The target is a DUF952 domain-containing protein from Acetobacteraceae.

Target sequence: MSQSLCHVATEADWSAAQAGEVYAPAALARDGFLHCCTEAQLGFVLARHFTGATGLLVLRFDPDRVGAAIEWVRSEPDQDPFPHLFGPLPTAAIVSATPA

Starting antibody Fv, numbered sequentially along each chain: VH: EVQLLESGGGLVQPGGSLRLSCAASGFNLNKSLMNWVRQAPGKGLEWVSSIFFSVGLTYYADSLKGRFTISRDNSKNTLYLQMNSLRAEDTAVYYCARKYRSRFDIWGQGTLVTVSS VL: QSVLTQPPSASGTPGQRVTISCTGTSSNLGADAYVSWYQQLPGTAPKLLIYGNNKRPSGVPNRFSGSKSGTSASLAISGLRSEDFADYYCGTDGTSPGSWVFGGGTRLEIK

In silico complex, binder last:
């Protein structure tokens, strides 16, 4: 069974992606990749990086339908690695967009 | 051990064309946002263009759109810059560089392009 | 277009401390912006010196430090040495997606 991966997006960036074929926010070109996580990691990500933020969506996508490379990176020594997507997220790979 | 090596620079007349190459060794460009940055003689650094290697998503400085094309060949681990309609103001050393988390952390040694009659 | 302003030159004597400023606007060097600094020795490629406003990559001595306050960033070099003769550039993400801007550069002379 393939498992979806998650990316936390703003409503504005998701709306811009729906007008075209790819999700490619400014942060993609700033960082050189998109920050992603598993469903199990989502609560940690929201609590650590998005506390108090509003207007957020969770984009769930099929990693087998992205064209860009995914690398699993451990940023903290006591945490499991997180997926980094080294390119845009095709809208065709997104299976859901739900409020965070 | 990580190295970027540019080539293809030289003397070219105004209106001419040149293709620069940047070969990577010691790392795979497929997980990289690669860039060209140039520096005219005696001047500062100027960002030119970038590309996500795995999918070919590109960005260009506004002043250069239409004349320069960034591209890559994943099988050769090589970045390219096609420069057309060259002008004297394009005379510069051209560097390839990797961007990661809002910084350029790997640089090549540069290749000189001189546009002169 | 967004411009980062640096003094064109700076100087100091061995052992002294010098700072190099990088001034932007709220659009390019606001609260969420990250500044990086690059050293370019004569005849060589640029090298990353400081990232994330104040962090040093491995191999950069701790006498190099960075800071950012408001829309200004600073590179400080303490214990100046003759090998610090170089051009120094700040840089940050531009306002257009994918774009980047460098400061005009500061030539540091050691007298």
């Amino acid at each position: 069974m393939s498992q979806s991966l998650c990316h936390v997006a703003t409503e504005a960036d998701w709306s811009a992606a729906q007008a075209g074929e790819v999700y490619a926010p400014a942060a993609l070109a700033r960082d050189g990749f998109l920050h992603c996580c598993t469903e199990a990691q989502l609560g940690f990500v929201l609590a650590r990086h998005f506390t108090g933020a509003t207007g957020l969506l969770v984009l769930r996508f099929d990693p087998d339908r992205v064209g860009a490379a995914i690398e699993w990176v451990r940023s903290e020594p006591d945490q499991d690695p997180f997926p980094h997507l080294f390119g845009p997220l095709p809208t065709a790979a997104i299976v859901s967009a739900t409020p965070a | 051990e990580v190295q970027l090596l540019e080539s293809g620079g030289g003397l070219v007349q105004p209106g001419g064309s040149l293709r620069l190459s940047c070969a990577a060794s010691g790392f795979n460009l497929n997980k990289s946002l690669m860039n060209w940055v140039r520096q005219a003689p005696g001047k500062g650094l100027e960002w030119v263009s970038s590309i996500f290697f795995s999918v070919g998503l590109t960005y260009y400085a506004d002043s250069l759109k239409g004349r320069f094309t960034i591209s890559r060949d994943n099988s050769k681990n090589t970045l390219y810059l096609q420069m057309n309609s060259l002008r004297a103001e394009d005379t510069a050393v051209y560097y390839c560089a990797r961007k990661y988390r809002s910084r350029f952390d790997i640089w090549g040694q540069g290749t000189l392009v001189t546009v002169s009659s | 277009q967004s411009v980062l302003t640096q003094p064109p030159s700076a100087s100091g004597t061995p052992g002294q401390r010098v700072t190099i400023s990088c001034t932007g606007t709220s659009s390019n060097l606001g609260a969420d912006a990250y500044v990086s600094w690059y050293q370019q020795l004569p005849g060589t490629a640029p090298k990353l010196l400081i990232y994330g406003n104040n962090k040093r990559p491995s191999g950069v001595p701790n006498r190099f430090s960075g800071s950012k306050s408001g829309t200004s960033a600073s590179l400080a070099i303490s214990g100046l040495r003759s090998e610090d003769f170089a051009d120094y550039y700040c840089g940050t993400d531009g306002t257009s997606p994918g774009s980047w801007v460098f400061g005009g550069g500061t030539r540091l002379e050691i007298k």

All structures and binding effects described here are computational predictions, not measurements.

## Candidate 1: heavy-chain V55T and K99R

V55, in CDR-H2, lay against target G67, A68 and P88, while K99, in CDR-H3, hydrogen-bonded to the target's A29 backbone and touched R30. With V55T and K99R, the candidate ranked far lower than the starting design. No reliable complex emerged. A hydroxyl in a nonpolar contact or the bulkier arginine could have been responsible.

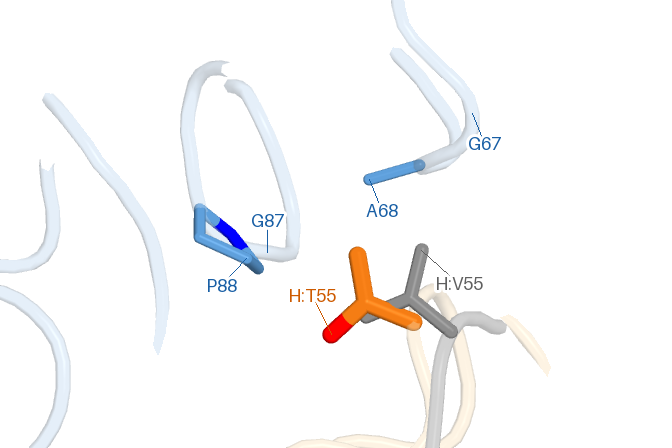
Heavy-chain V55T overlaid on the earlier pose near G67, A68 and P88, with the old side chain gray, the new one orange and target residues blue. These views use one predicted model apiece and draw its polar contacts as dashes; the text counts only contacts that most of the models share.

## Candidate 2: heavy-chain K99L

K99L replaced the lysine that bonded to target A29 with a shorter, nonpolar residue. It scored below the starting design. Leucine only grazed target A29 through G32, and the lost hydrogen bond probably outweighed new contacts from heavy-chain S54 and Y100.

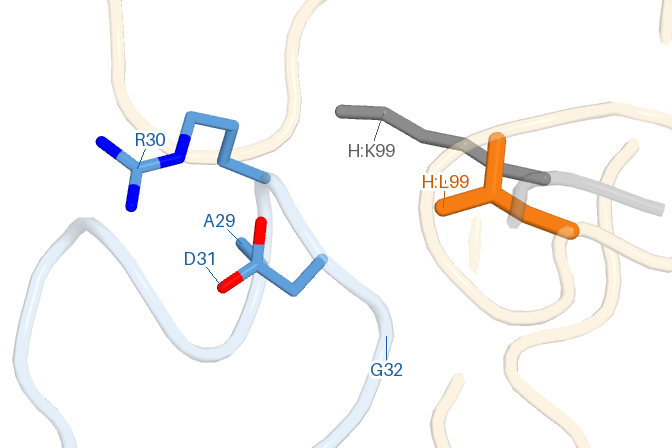
Heavy-chain K99L beside target A29, R30, D31 and G32.

## Candidate 3: heavy-chain L33A and L57D

L33A shortened a CDR-H1 leucine resting on target A29 and G32, and L57D put a charge where CDR-H2 met target P88. The pair ranked far lower, with no dependable binding mode. Both changes removed hydrophobic surface, a plausible cause.

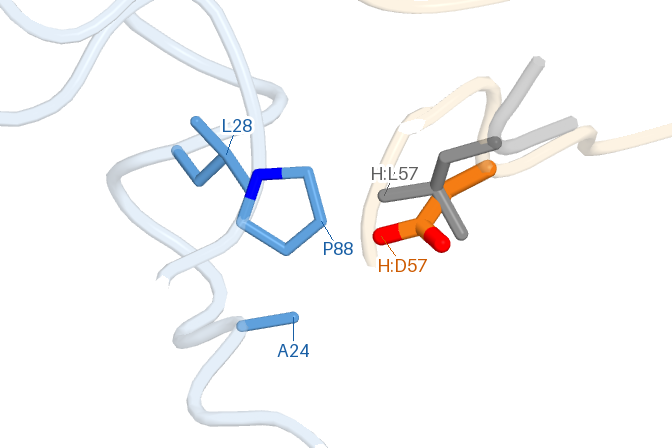
Heavy-chain L57D overlaid on the earlier pose near target A24, L28 and P88.

## Candidate 4: heavy-chain F52Y and Y100W

F52, in CDR-H2, nestled among target L28, A29, G32, F86 and G87, and Y100, in CDR-H3, leaned on target F33. Enlarging both through F52Y and Y100W gave a score far below the starting design's. The antibody could not be placed with confidence, perhaps because one or both sites lacked room.

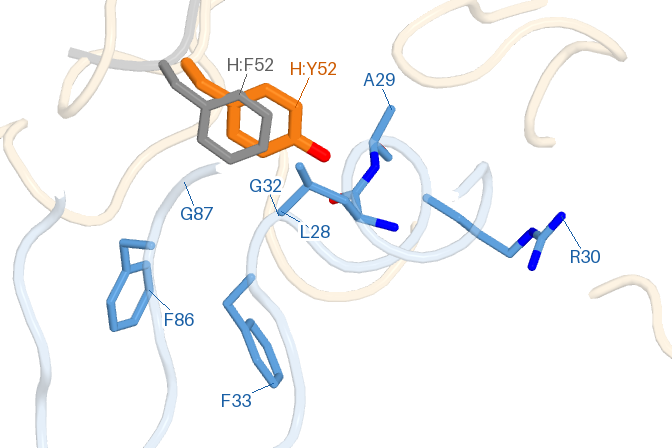
Heavy-chain F52Y overlaid on the earlier pose among target L28, A29, G32, F86 and G87.

## Candidate 5: light-chain D93K and G98N

In CDR-L3, D93K reversed a charge lying against target R30, and G98N added a side chain where glycine just brushed target A29. This candidate ranked far lower and had no trustworthy pose. Lysine may have repelled R30, or asparagine may have strained the loop.

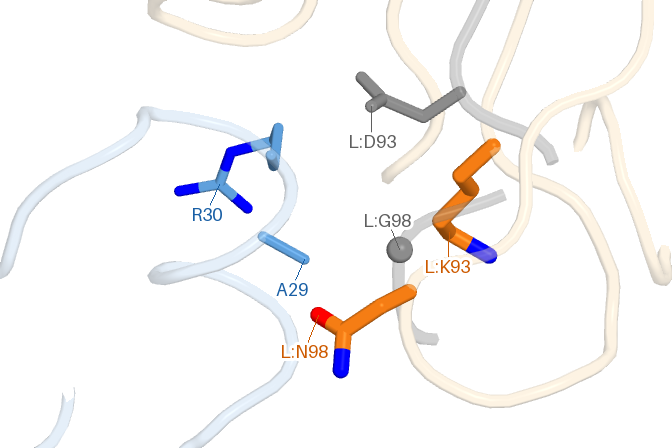
Light-chain D93K and G98N near target A29 and R30.

## Candidate 6: heavy-chain F52A and light-chain D93Y

F52A removed the ring between target L28 and F86, while D93Y replaced the acid beside target R30 with an aromatic residue. The result scored far below the starting design, and its docking was uncertain. An emptied hydrophobic site or the lost charge pairing could explain this.

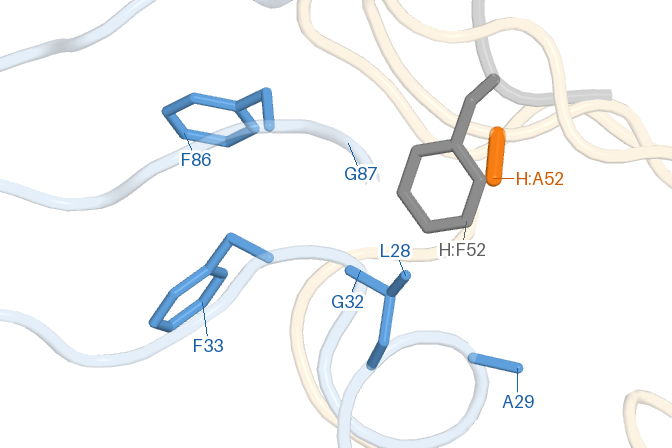
Heavy-chain F52A overlaid on the earlier pose near target L28, G32, F86 and G87.

## Candidate 7: heavy-chain Y100K

Y100K exchanged the ring against target F33 for a flexible, positive side chain. This change alone ranked far lower and left no convincing complex, suggesting that aromatic packing against F33 mattered.

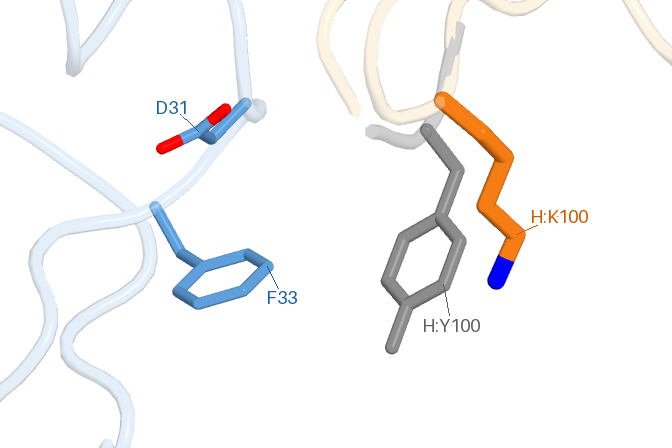
Heavy-chain Y100K near target D31 and F33.

## Candidate 8: heavy-chain S54F and R101K

S54, in CDR-H2, hydrogen-bonded to the backbone of target F86. R101, in CDR-H3, touched target F33 and bonded backbone to backbone with target D31. Together, S54F and R101K scored below the starting design. Lysine kept arginine's contacts, whereas F54 traded its hydrogen bond for packing on target G67 and A68, making it the likelier but unproven cause.

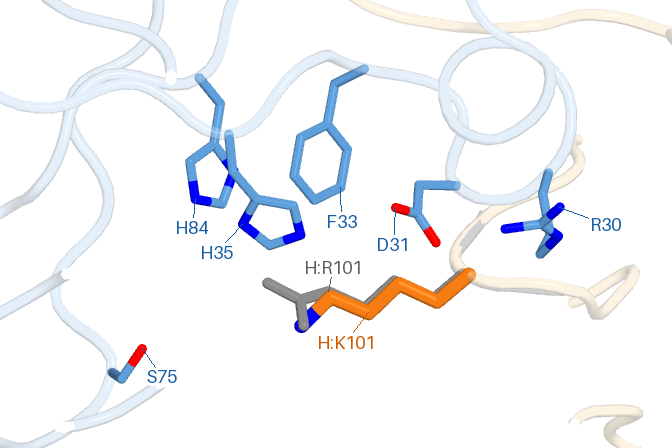
Heavy-chain R101K near target D31, F33, H35 and H84.

## Candidate 9: heavy-chain R101E and light-chain P97V

R101E reversed the charge of the residue contacting target D31 and F33, and P97V replaced a CDR-L3 proline that had no stable target contact. The candidate ranked higher and became the current lead, so both changes were carried forward.

E101 kept both contacts, consistent with a backbone bond needing no particular side chain, and V97 reached target A26. Heavy-chain S54 gained contact with target A68 and a bond to the A69 backbone, while heavy-chain F52 lost A29 and V55 lost G67. Valine's added packing may have helped, but neither change was tested alone.

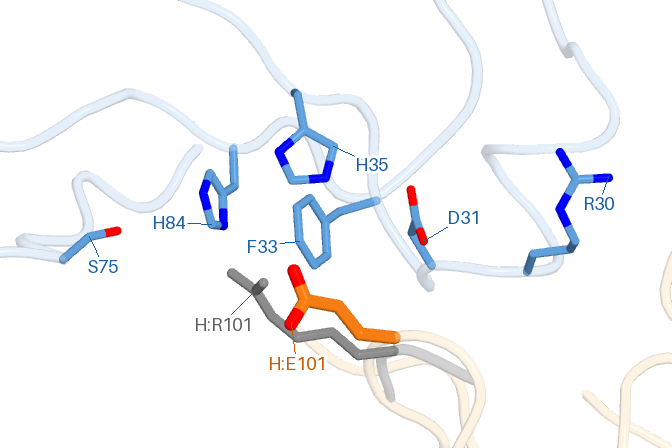
Heavy-chain R101E near target D31, F33, H35 and H84.

## Candidate 10: heavy-chain S102D and light-chain D93Q

S102D altered a CDR-H3 residue whose backbone bonded to that of target R30, and D93Q neutralized the acid beside the same arginine. They scored far below the current lead. Q93 still touched R30, but D102 made no lasting contact. Heavy-chain K99 swapped its packing on R30 for a bond to that residue's backbone, and heavy-chain L33 and S54 each lost an interaction. The arrangement around R30 seemed easily disturbed.

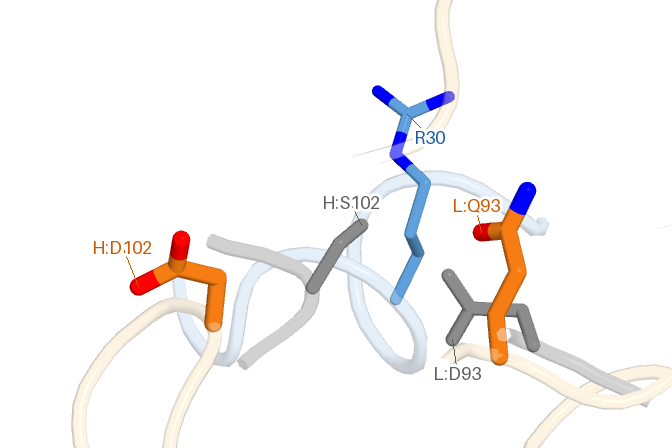
Light-chain D93Q and heavy-chain S102D around target R30.

## Candidate 11: light-chain G98R

G98R placed a long, charged side chain where glycine had skimmed target A29. It ranked far lower than the current lead. Although arginine touched A29 and bonded to the target's A24 backbone, the antibody shifted, suggesting that the original pose could not accommodate it.

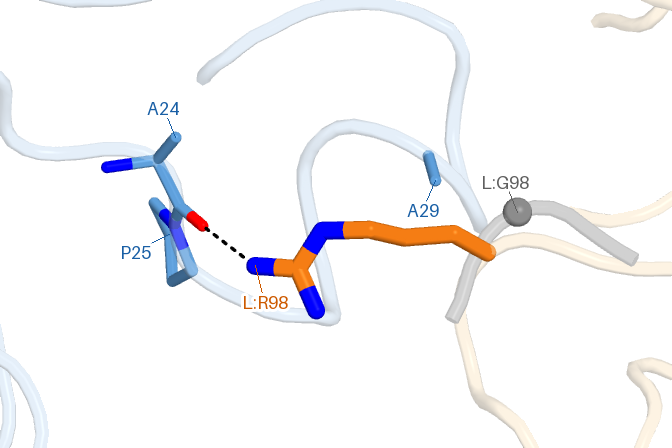
Light-chain G98R near target A24, P25 and A29.

## Candidate 12: heavy-chain L57F

L57F substituted an aromatic ring for the leucine on target P88. Scoring above the current lead, this candidate took its place. Phenylalanine kept P88 and extended to target V22 and A24, probably covering more of this nonpolar patch. Heavy-chain V55 regained target G67, while S54 lost A68.

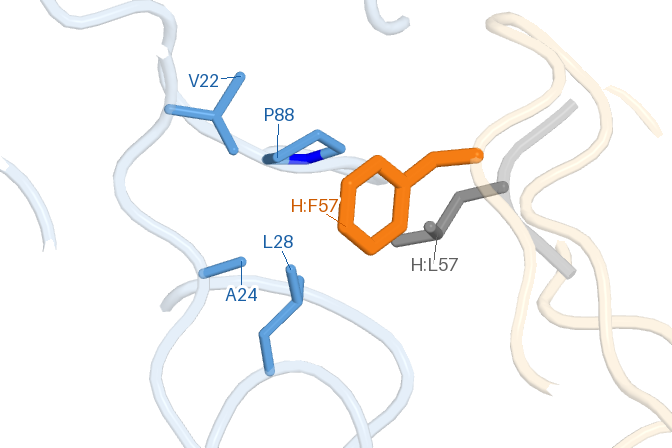
Heavy-chain L57F among target V22, A24, L28 and P88.

## Candidate 13: heavy-chain Y59F

Y59F removed the hydroxyl from a CDR-H2 tyrosine resting on target A29. The candidate ranked lower than the current lead. The ring still met A29, but heavy-chain F57 slipped away from target V22. No hydrogen bond to the target was lost, so the contacts did not clearly explain the drop.

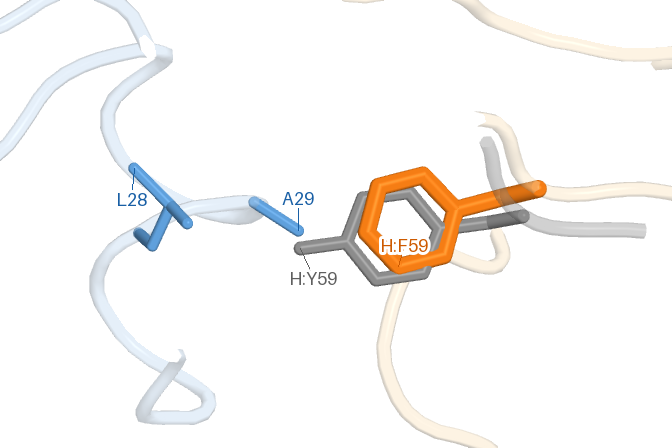
Heavy-chain Y59F beside target L28 and A29.

## Candidate 14: heavy-chain L33R

L33R introduced arginine where leucine had fitted against target A29 and G32. Its score fell far below the current lead's, with no credible pose. This close, nonpolar contact probably had little tolerance for a long, charged side chain.

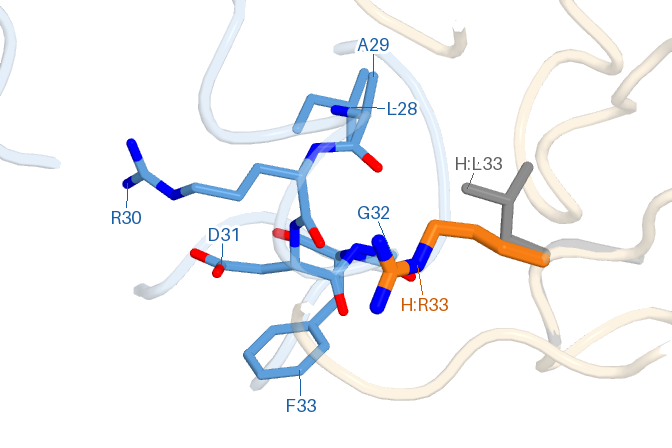
Heavy-chain L33R overlaid on the earlier pose near target A29, R30 and G32.

## Candidate 15: heavy-chain S54G and F57R

S54G removed the serine side chain from a position now bonded to the target's A69 backbone, and F57R put a charge against target V22, A24 and P88. The combination ranked far lower, and the complex was poorly defined. A looser CDR-H2 or lost hydrophobic packing may have contributed.

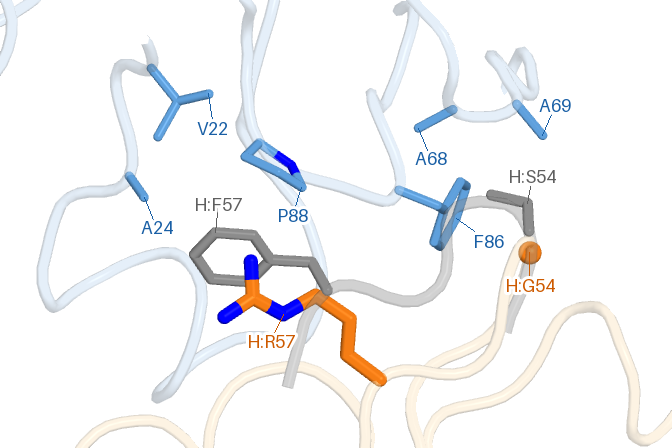
Heavy-chain F57R and S54G near target V22, A24, A69 and P88.

## Candidate 16: heavy-chain F57A and Y100L

F57A and Y100L removed two rings, one on the target's P88 patch and the other against target F33. This candidate scored far below the current lead and lacked a reliable pose. That fitted a need for aromatic packing, though the two effects could not be separated.

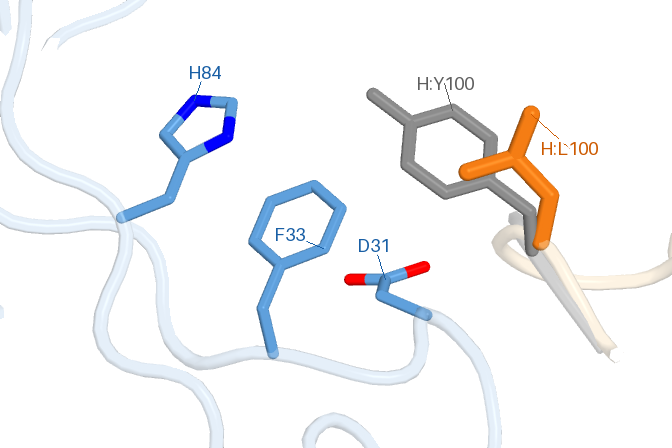
Heavy-chain Y100L overlaid on the earlier pose near target D31, F33 and H84.

## Candidate 17: heavy-chain K31P and light-chain W100F

K31P replaced a CDR-H1 lysine touching target E71 and F86, and W100F shrank a CDR-L3 residue with no persistent target contact. The candidate ranked higher than the current lead, and both changes were kept.

P31 retained both contacts, and light-chain F100 still made no steady one. Heavy-chain S54 settled against target A68 and A69, while F57 lost V22. Proline may have stiffened its loop, or phenylalanine may have adjusted the antibody's internal packing, but the contacts did not settle which.

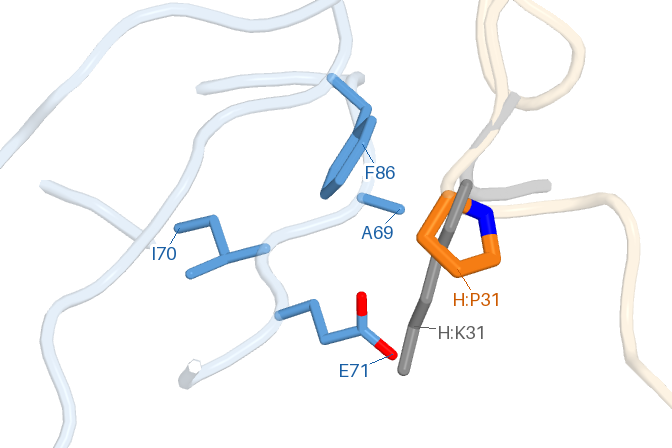
Heavy-chain K31P near target A69, E71 and F86.

## The final design

Candidate 17 was the best overall, ranking far higher than the start with a confidently predicted interface. It carried heavy-chain K31P, L57F and R101E, and light-chain P97V and W100F.

Final sequence: VH: EVQLLESGGGLVQPGGSLRLSCAASGFNLNPSLMNWVRQAPGKGLEWVSSIFFSVGFTYYADSLKGRFTISRDNSKNTLYLQMNSLRAEDTAVYYCARKYESRFDIWGQGTLVTVSS VL: QSVLTQPPSASGTPGQRVTISCTGTSSNLGADAYVSWYQQLPGTAPKLLIYGNNKRPSGVPNRFSGSKSGTSASLAISGLRSEDFADYYCGTDGTSVGSFVFGGGTRLEIK

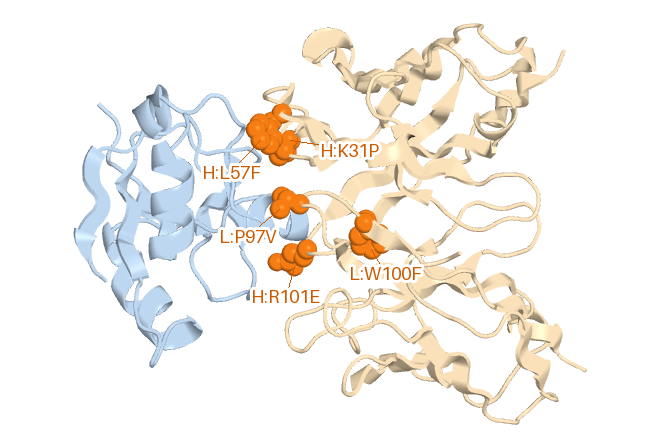
The final complex, with the target pale blue, the antibody pale orange and the changed side chains as orange spheres.

The predictions favor nonpolar cover for the target's exposed helix and loops: heavy-chain L33 on A29 and G32, F52 between L28 and F86, V55 on G67 and A68, and F57 on A24 and P88. They prefer tyrosine at heavy-chain 59, against A29, and at heavy-chain 100, against F33 and F86. Heavy-chain P31 and light-chain V97 suit the contacts at E71 and A26, though each arrived with another change.

The modelled hydrogen bonds go to the target's backbone, from heavy-chain S54 to A69, K99 to A29, S102 to R30 and E101 to D31. Heavy-chain 101 kept its bond with either charge, whereas every candidate replacing heavy-chain K99 or the light-chain D93 beside target R30 ranked lower. The predictions disfavor charges at heavy-chain 33 and 100, bulk at light-chain 98 and, on the evidence of paired changes only, altering heavy-chain F52 or making heavy-chain 57 small or charged.